# Editing a nanobody against a Corynebacterium XRE family regulator

Target, an XRE family transcriptional regulator from Corynebacterium (possibly one domain of it): MGKTSVENFDAGKFRQIREAAGLSVTDLAKQSGISRGAISQWENGISTPSVARLTAVLAVLDSHASEVLDVVPTDFDLRTLRILSGLTRSDVATFLKLSESGWGDIERGTTPLSVARIEPLSKLLGTDQTTIVRAAQRTIDNNR

Starting nanobody (VHH): EVQLVESGGGLVQAGGSLRLSCVASGISSLSSNAAWYRQPPGNERDWVATINGLGTNYADSVKGRFTVSRDNAKNTLYLQMNSLEPEDTATYYCWDVLASIWGQGTLVTVSS

The site combined hydrophobic side chains with exposed backbone. In the starting model, the nanobody's CDR2 hydrogen-bonded to the target's main chain at A65, S66, L84 and L125 through T127, while packing against F76, L81 and L84. CDR1 met the target's V51, A52 and S85, and CDR3 touched its L87.

All structures and binding outcomes here were computed, and none was measured. Each round was built on the running best and compared with it. Edits always refer to the nanobody, whose numbering is sequential rather than following an antibody scheme.

## Round 1: N33F + G53T

N33F + G53T was expected to hurt binding. N33 in CDR1 had hydrogen-bonded to the backbone of target S85, and G53 in CDR2 had paired its own backbone with target A65, S66 and L84. The variant had no reliable pose. Phenylalanine cannot make that side-chain bond, and threonine may have crowded the pairing, so either edit could have been responsible.

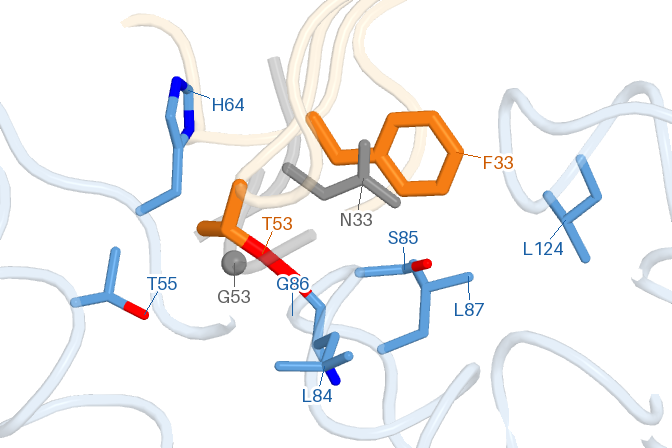
G53T + N33F near target L84, S85 and G86, with old side chains gray, new ones orange and target residues blue. Dashes in these pictures mark polar contacts in a single prediction; the text counts only contacts that most of the models share.

## Round 2: L54W

With L54W, the prediction was for weaker binding. The CDR2 leucine had rested against target F76, L81 and L84, whereas the tryptophan version could not be placed confidently. Both residues are hydrophobic, so the large, rigid indole was probably the wrong shape for the space.

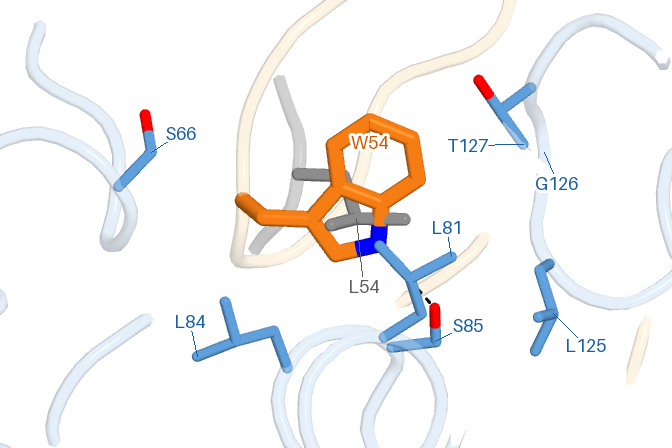
L54W beside target L81, L84 and L125.

## Round 3: N52H + G55Q

Together, N52H + G55Q were expected to hurt. In CDR2, N52 had lain against target S85 and hydrogen-bonded to the L125 backbone, while G55 only grazed target H64. No dependable complex emerged. Histidine may have missed asparagine's bonding geometry, though replacing a loop glycine could also have mattered.

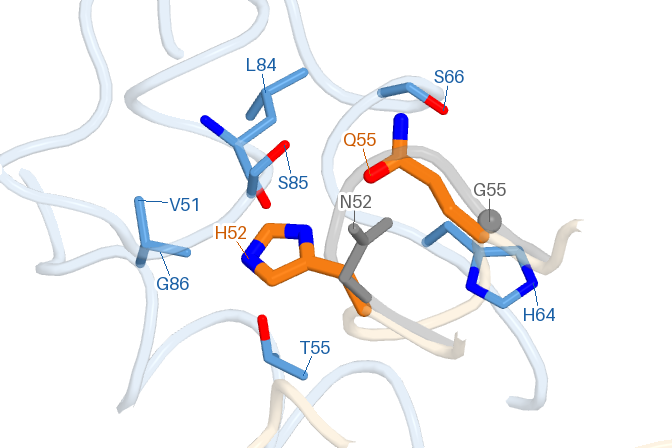
N52H + G55Q laid onto the earlier pose, near target H64, L84 and S85.

## Round 4: G53N + L98I

Predicted binding fell with G53N + L98I, and the pose became uncertain. L98 in CDR3 had merely brushed target G86, so G53 had more to lose. Adding a side chain amid its backbone hydrogen bonds was the likelier problem, although the pair did not isolate it.

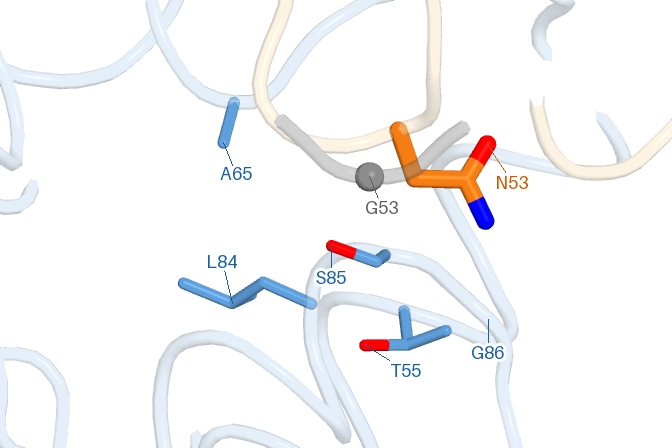
G53N near target A65, L84 and S85.

## Round 5: N52L

On its own, N52L was expected to hurt. Leucine is close to asparagine in size but lacks the amide that could bond to the backbone of target L125. The model no longer settled on a pose, suggesting that this position needed polar chemistry as well as fit.

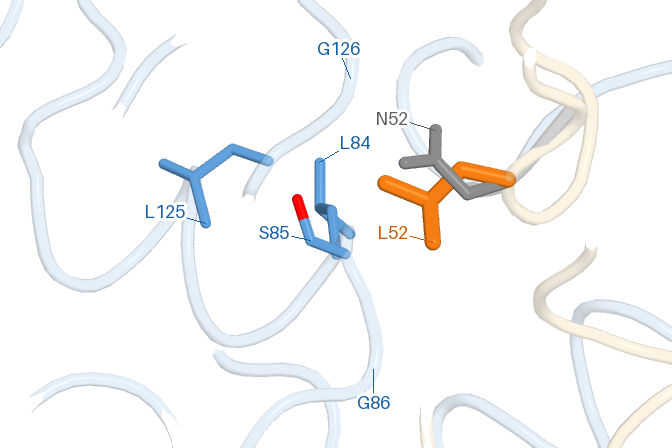
N52L laid onto the earlier pose, near target S85, L125 and G126.

## Round 6: S32F + T50P

S32F + T50P also came out as likely to hurt. The nanobody's S32 had touched target V51 and A52, and T50 had sat against target G126. Neither replacement could be located with confidence. Phenylalanine may have been too bulky, or proline may have distorted the strand leading into CDR2.

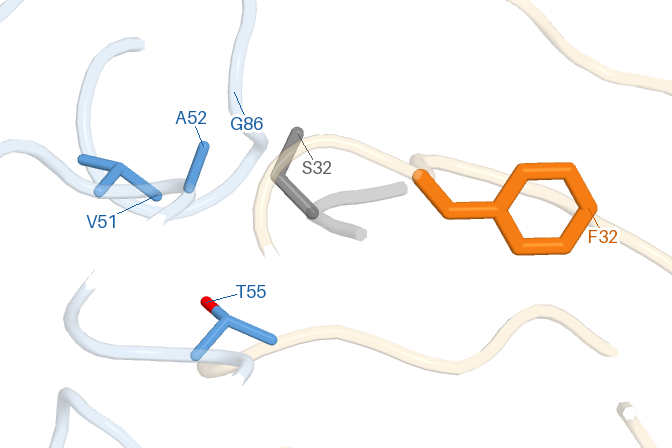
S32F laid onto the earlier pose, beside target V51, A52 and T55.

## Round 7: S32L + L54I

S32L + L54I was expected to help, and the pair became the running best. L32 kept the contact with target A52 but not V51. I54 gave up target F76, retained L81 and L84, reached L125 and T127, and made a backbone hydrogen bond to S66. The branched isoleucine plausibly suited this hydrophobic patch, but the edits shared the credit.

Elsewhere, N52 gained a backbone bond to target H64, and L98 reached target M1. N33 stopped packing on target S85, V97 left target L87, and N57 lost its bond to target G126.

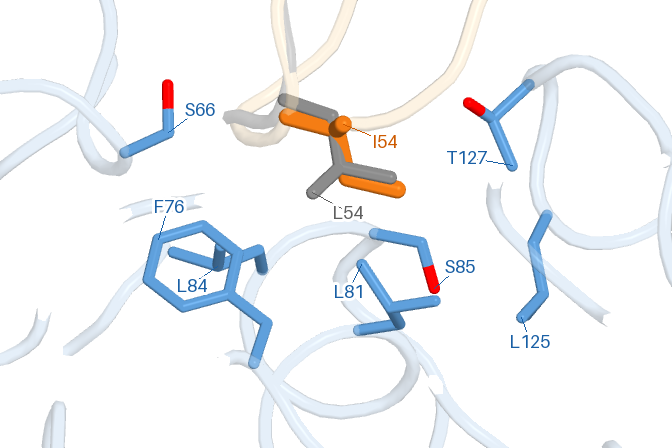
L54I among target S66, L81, L84, L125 and T127.

## Round 8: I51V + L98T

I51V + L98T was expected to make little difference, so it was not kept. Shortening I51 in CDR2 loosened its contact with target H64, and N52 lost its bond to that residue. T98 only skimmed target G86 and L87, where leucine had packed against M1 and L87. These contacts apparently counted for little in this pose.

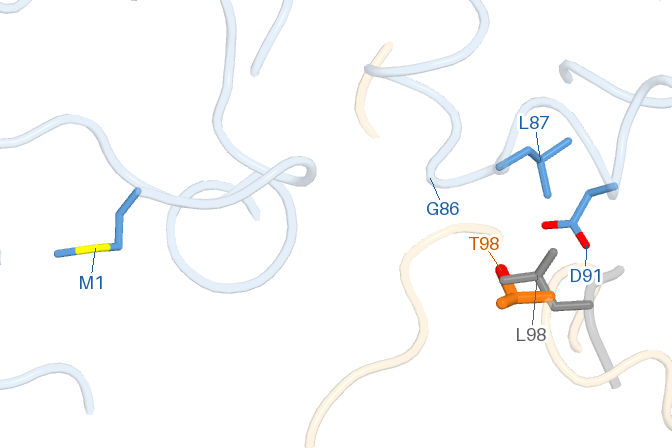
L98T near target M1, G86 and L87.

## Round 9: I54Q + A99R

The model expected I54Q + A99R to hurt badly. I54 had nestled among target L81, L84, L125 and T127, while A99 in CDR3 had no consistent partner. The variant lacked a credible pose. Putting a polar amide among leucines was a plausible cause, though the added arginine could have contributed.

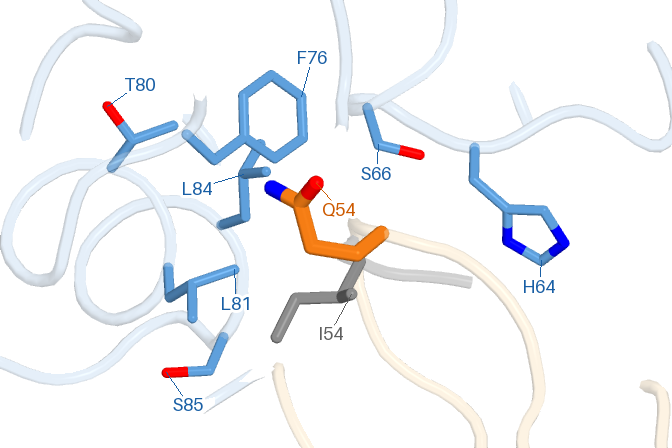
I54Q laid onto the earlier pose, near target F76, L81 and L84.

## Round 10: L98E

L98E was expected to hurt. Packing against target M1 and L87 gave way to faint contact with G86 and L87. Threonine had lost similar contacts in round 8 without a net penalty, so glutamate's negative charge, near a leucine and target D91, may have been the difference.

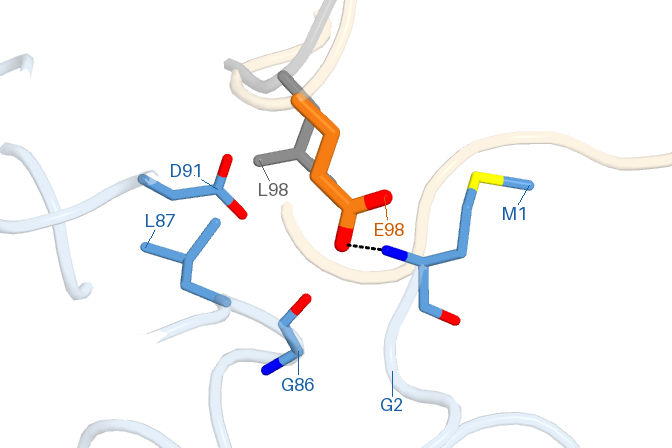
L98E near target G86, L87 and D91.

## Round 11: G53I + I54T

A large drop in predicted binding followed G53I + I54T, with no trustworthy pose. The pair added bulk where G53 approached the target backbone and put a smaller, more polar residue against target L81, L84 and L125. Either change could have unseated CDR2.

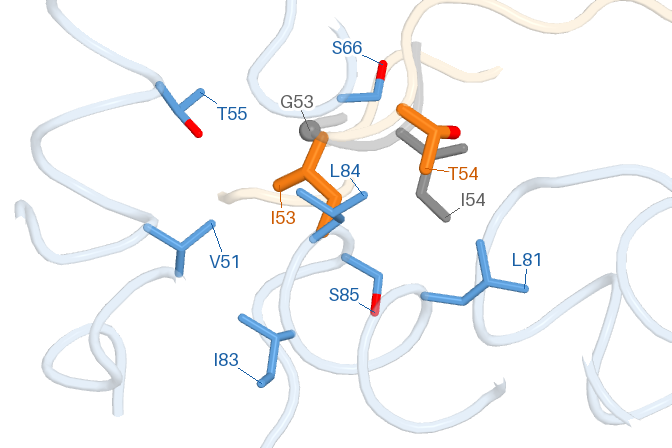
G53I + I54T laid onto the earlier pose, near target S66, L81 and L84.

## Round 12: L32S + V97I

L32S + V97I was expected to hurt considerably. L32 had packed against target A52, and V97 in CDR3 had only just reached target L124. The variant's placement was unresolved. Leucine may have mattered at 32, but the starting design had managed with serine, and these light contacts did not explain so large a loss.

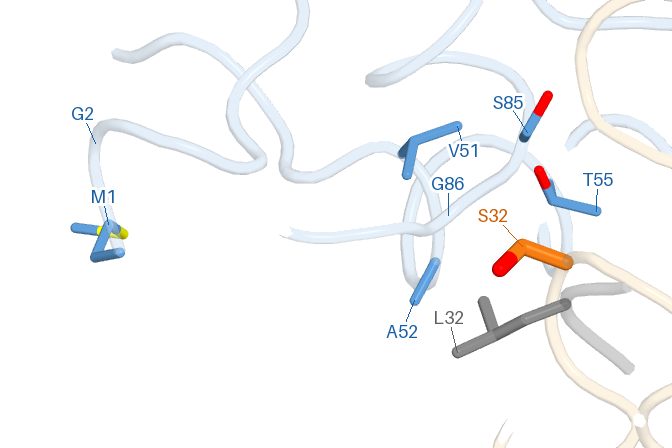
L32S near target V51, A52 and T55.

## Round 13: N33V + I54L

For N33V + I54L, the forecast was much weaker binding and no convincing pose. In the running best, N33 hydrogen-bonded to the backbone of target L124, which valine's side chain could not do. Restoring L54 may also have undone isoleucine's fit against target L125 and T127. The two effects could not be separated.

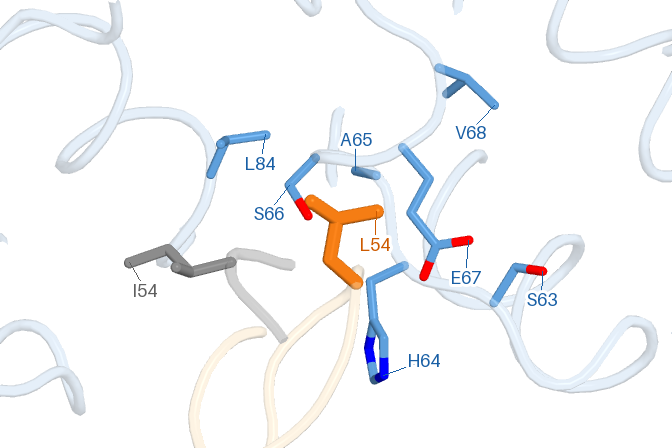
I54L laid onto the earlier pose, near target H64, S66 and L84.

## Round 14: N33Y

N33Y was expected to help and was carried forward. In place of asparagine's bond to target L124, tyrosine packed against target V51, T55, S85 and G86 and hydrogen-bonded to T55 and the L84 backbone. It probably gained by offering a broad ring while keeping a polar tip.

The pose shifted too. Nanobody D46 formed a salt bridge with target K123, and W47 met target K123 and G126, while L32 left target A52 and L98 left target L87.

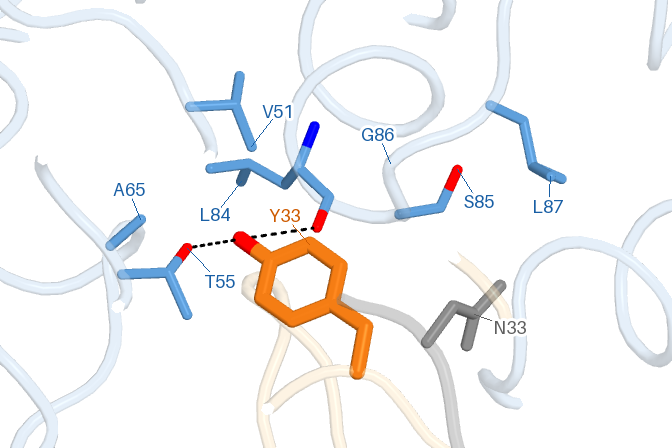
N33Y among target V51, T55, L84 and S85.

## Round 15: Y33W + N57S

Y33W + N57S was expected to hurt a great deal, and no firm pose was found. Tryptophan enlarged the ring and removed the hydroxyl available to target T55 and L84. Serine shortened a CDR2 residue that had touched target G126 and T127 and bonded to the G126 backbone. Both edits put hydrogen bonds at risk.

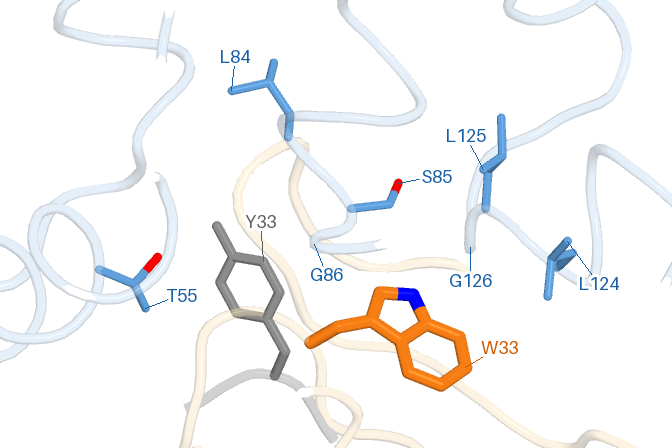
Y33W near target T55, L84, S85 and L124.

## Round 16: G53R

By itself, G53R was predicted to hurt severely. Glycine's backbone had bonded to target S66 and L84, and with arginine the complex could not be modelled confidently. Like the paired edits to threonine, asparagine and isoleucine, this suggested that the close approach left no room for a side chain.

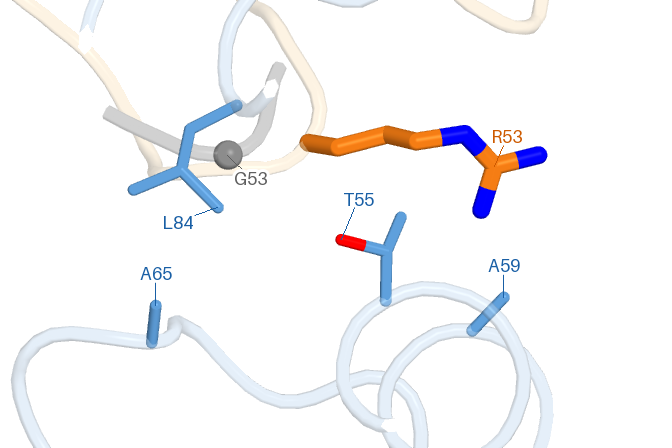
G53R near target T55, A65 and L84.

## Round 17: A34L + S100N

A34L + S100N was expected to help greatly and took over as the running best. Neither position 34 in CDR1 nor 100 in CDR3 held a steady target contact before or after. The pose nevertheless moved: L32 gained target V51, A52 and S85, while Y33 let go of V51 and T55. The edits may have acted indirectly through loop shape, but the contacts did not show how, or which edit mattered.

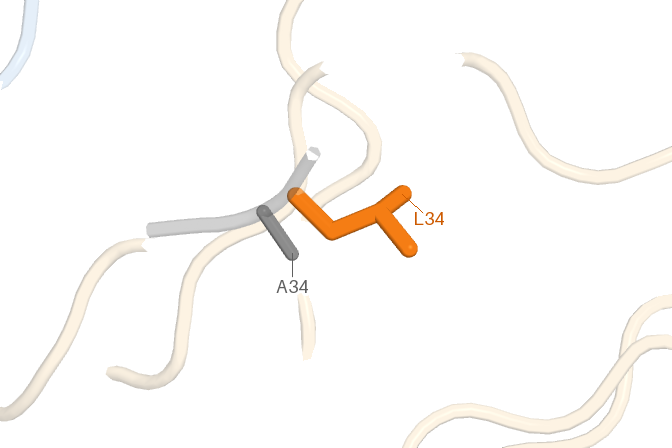
A34L, with no target residue close enough to be drawn.

## Round 18: L98S

L98S was expected to hurt sharply. Leucine had packed against target G86 and L87, which serine scarcely reached, and a new contact between I54 and target S85 did not compensate. Given the neutral result with threonine in round 8, either serine was too small or the shifted pose relied more on L98.

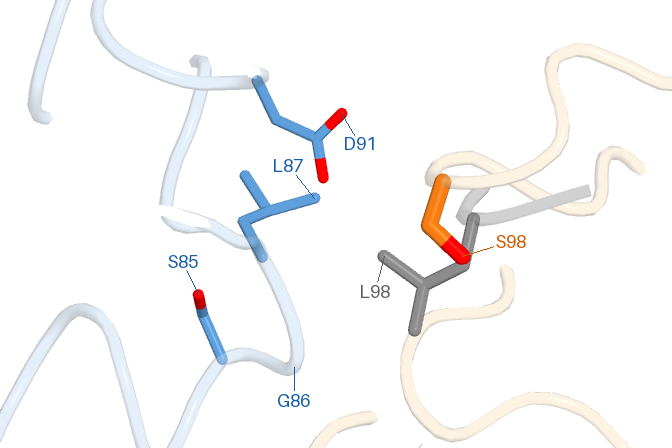
L98S near target S85, G86 and L87.

## The final design

The best design overall came from round 17. It carried S32L + N33Y + A34L + L54I + S100N and had a confidently modelled interface, with far better predicted binding than the start.

Final sequence: EVQLVESGGGLVQAGGSLRLSCVASGISSLSLYLAWYRQPPGNERDWVATINGIGTNYADSVKGRFTVSRDNAKNTLYLQMNSLEPEDTATYYCWDVLANIWGQGTLVTVSS

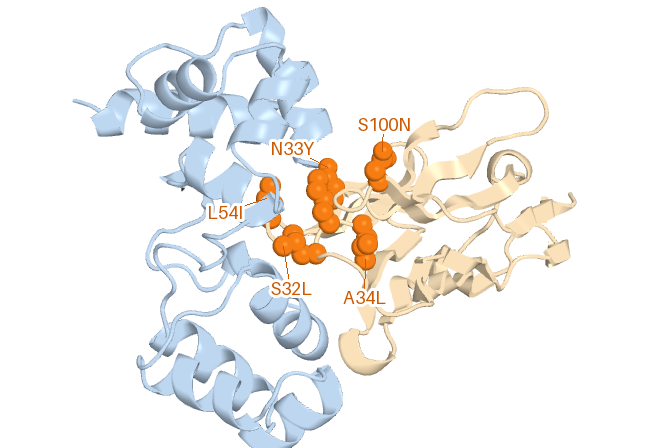
The whole final complex, with the target pale blue, the nanobody pale orange and side chains that differ from the start as orange spheres.

## What this target wants

The predictions favored a CDR2 that lay tightly against the target backbone. That meant glycine at 53 for pairing with target A65, S66 and L84, asparagine at 52 for bonding to target L125, and a medium-sized aliphatic residue at 54. Isoleucine there covered target L81, L84, L125 and T127.

In CDR1, they favored leucine at 32, spread across target V51, A52, T55, S85 and G86, and tyrosine at 33. In the final pose, the tyrosine packed against target S85, L87, L124 and L125 and bonded to the backbone of L124 and G126. L98 in CDR3 added hydrophobic contact with target G86 and L87, while framework R70 and N72 supported the edge near target T55, A56 and A59. L34 and N100 were favored as a pair despite having no steady contacts.

The clearest things to avoid, each predicted to hurt as a single edit, were arginine at 53, leucine at 52, tryptophan at 54, and glutamate or serine at 98. Other side chains at 53, polar residues at 54, and phenylalanine, valine or tryptophan at 33 appeared only in losing pairs, so the case against each of them was less certain.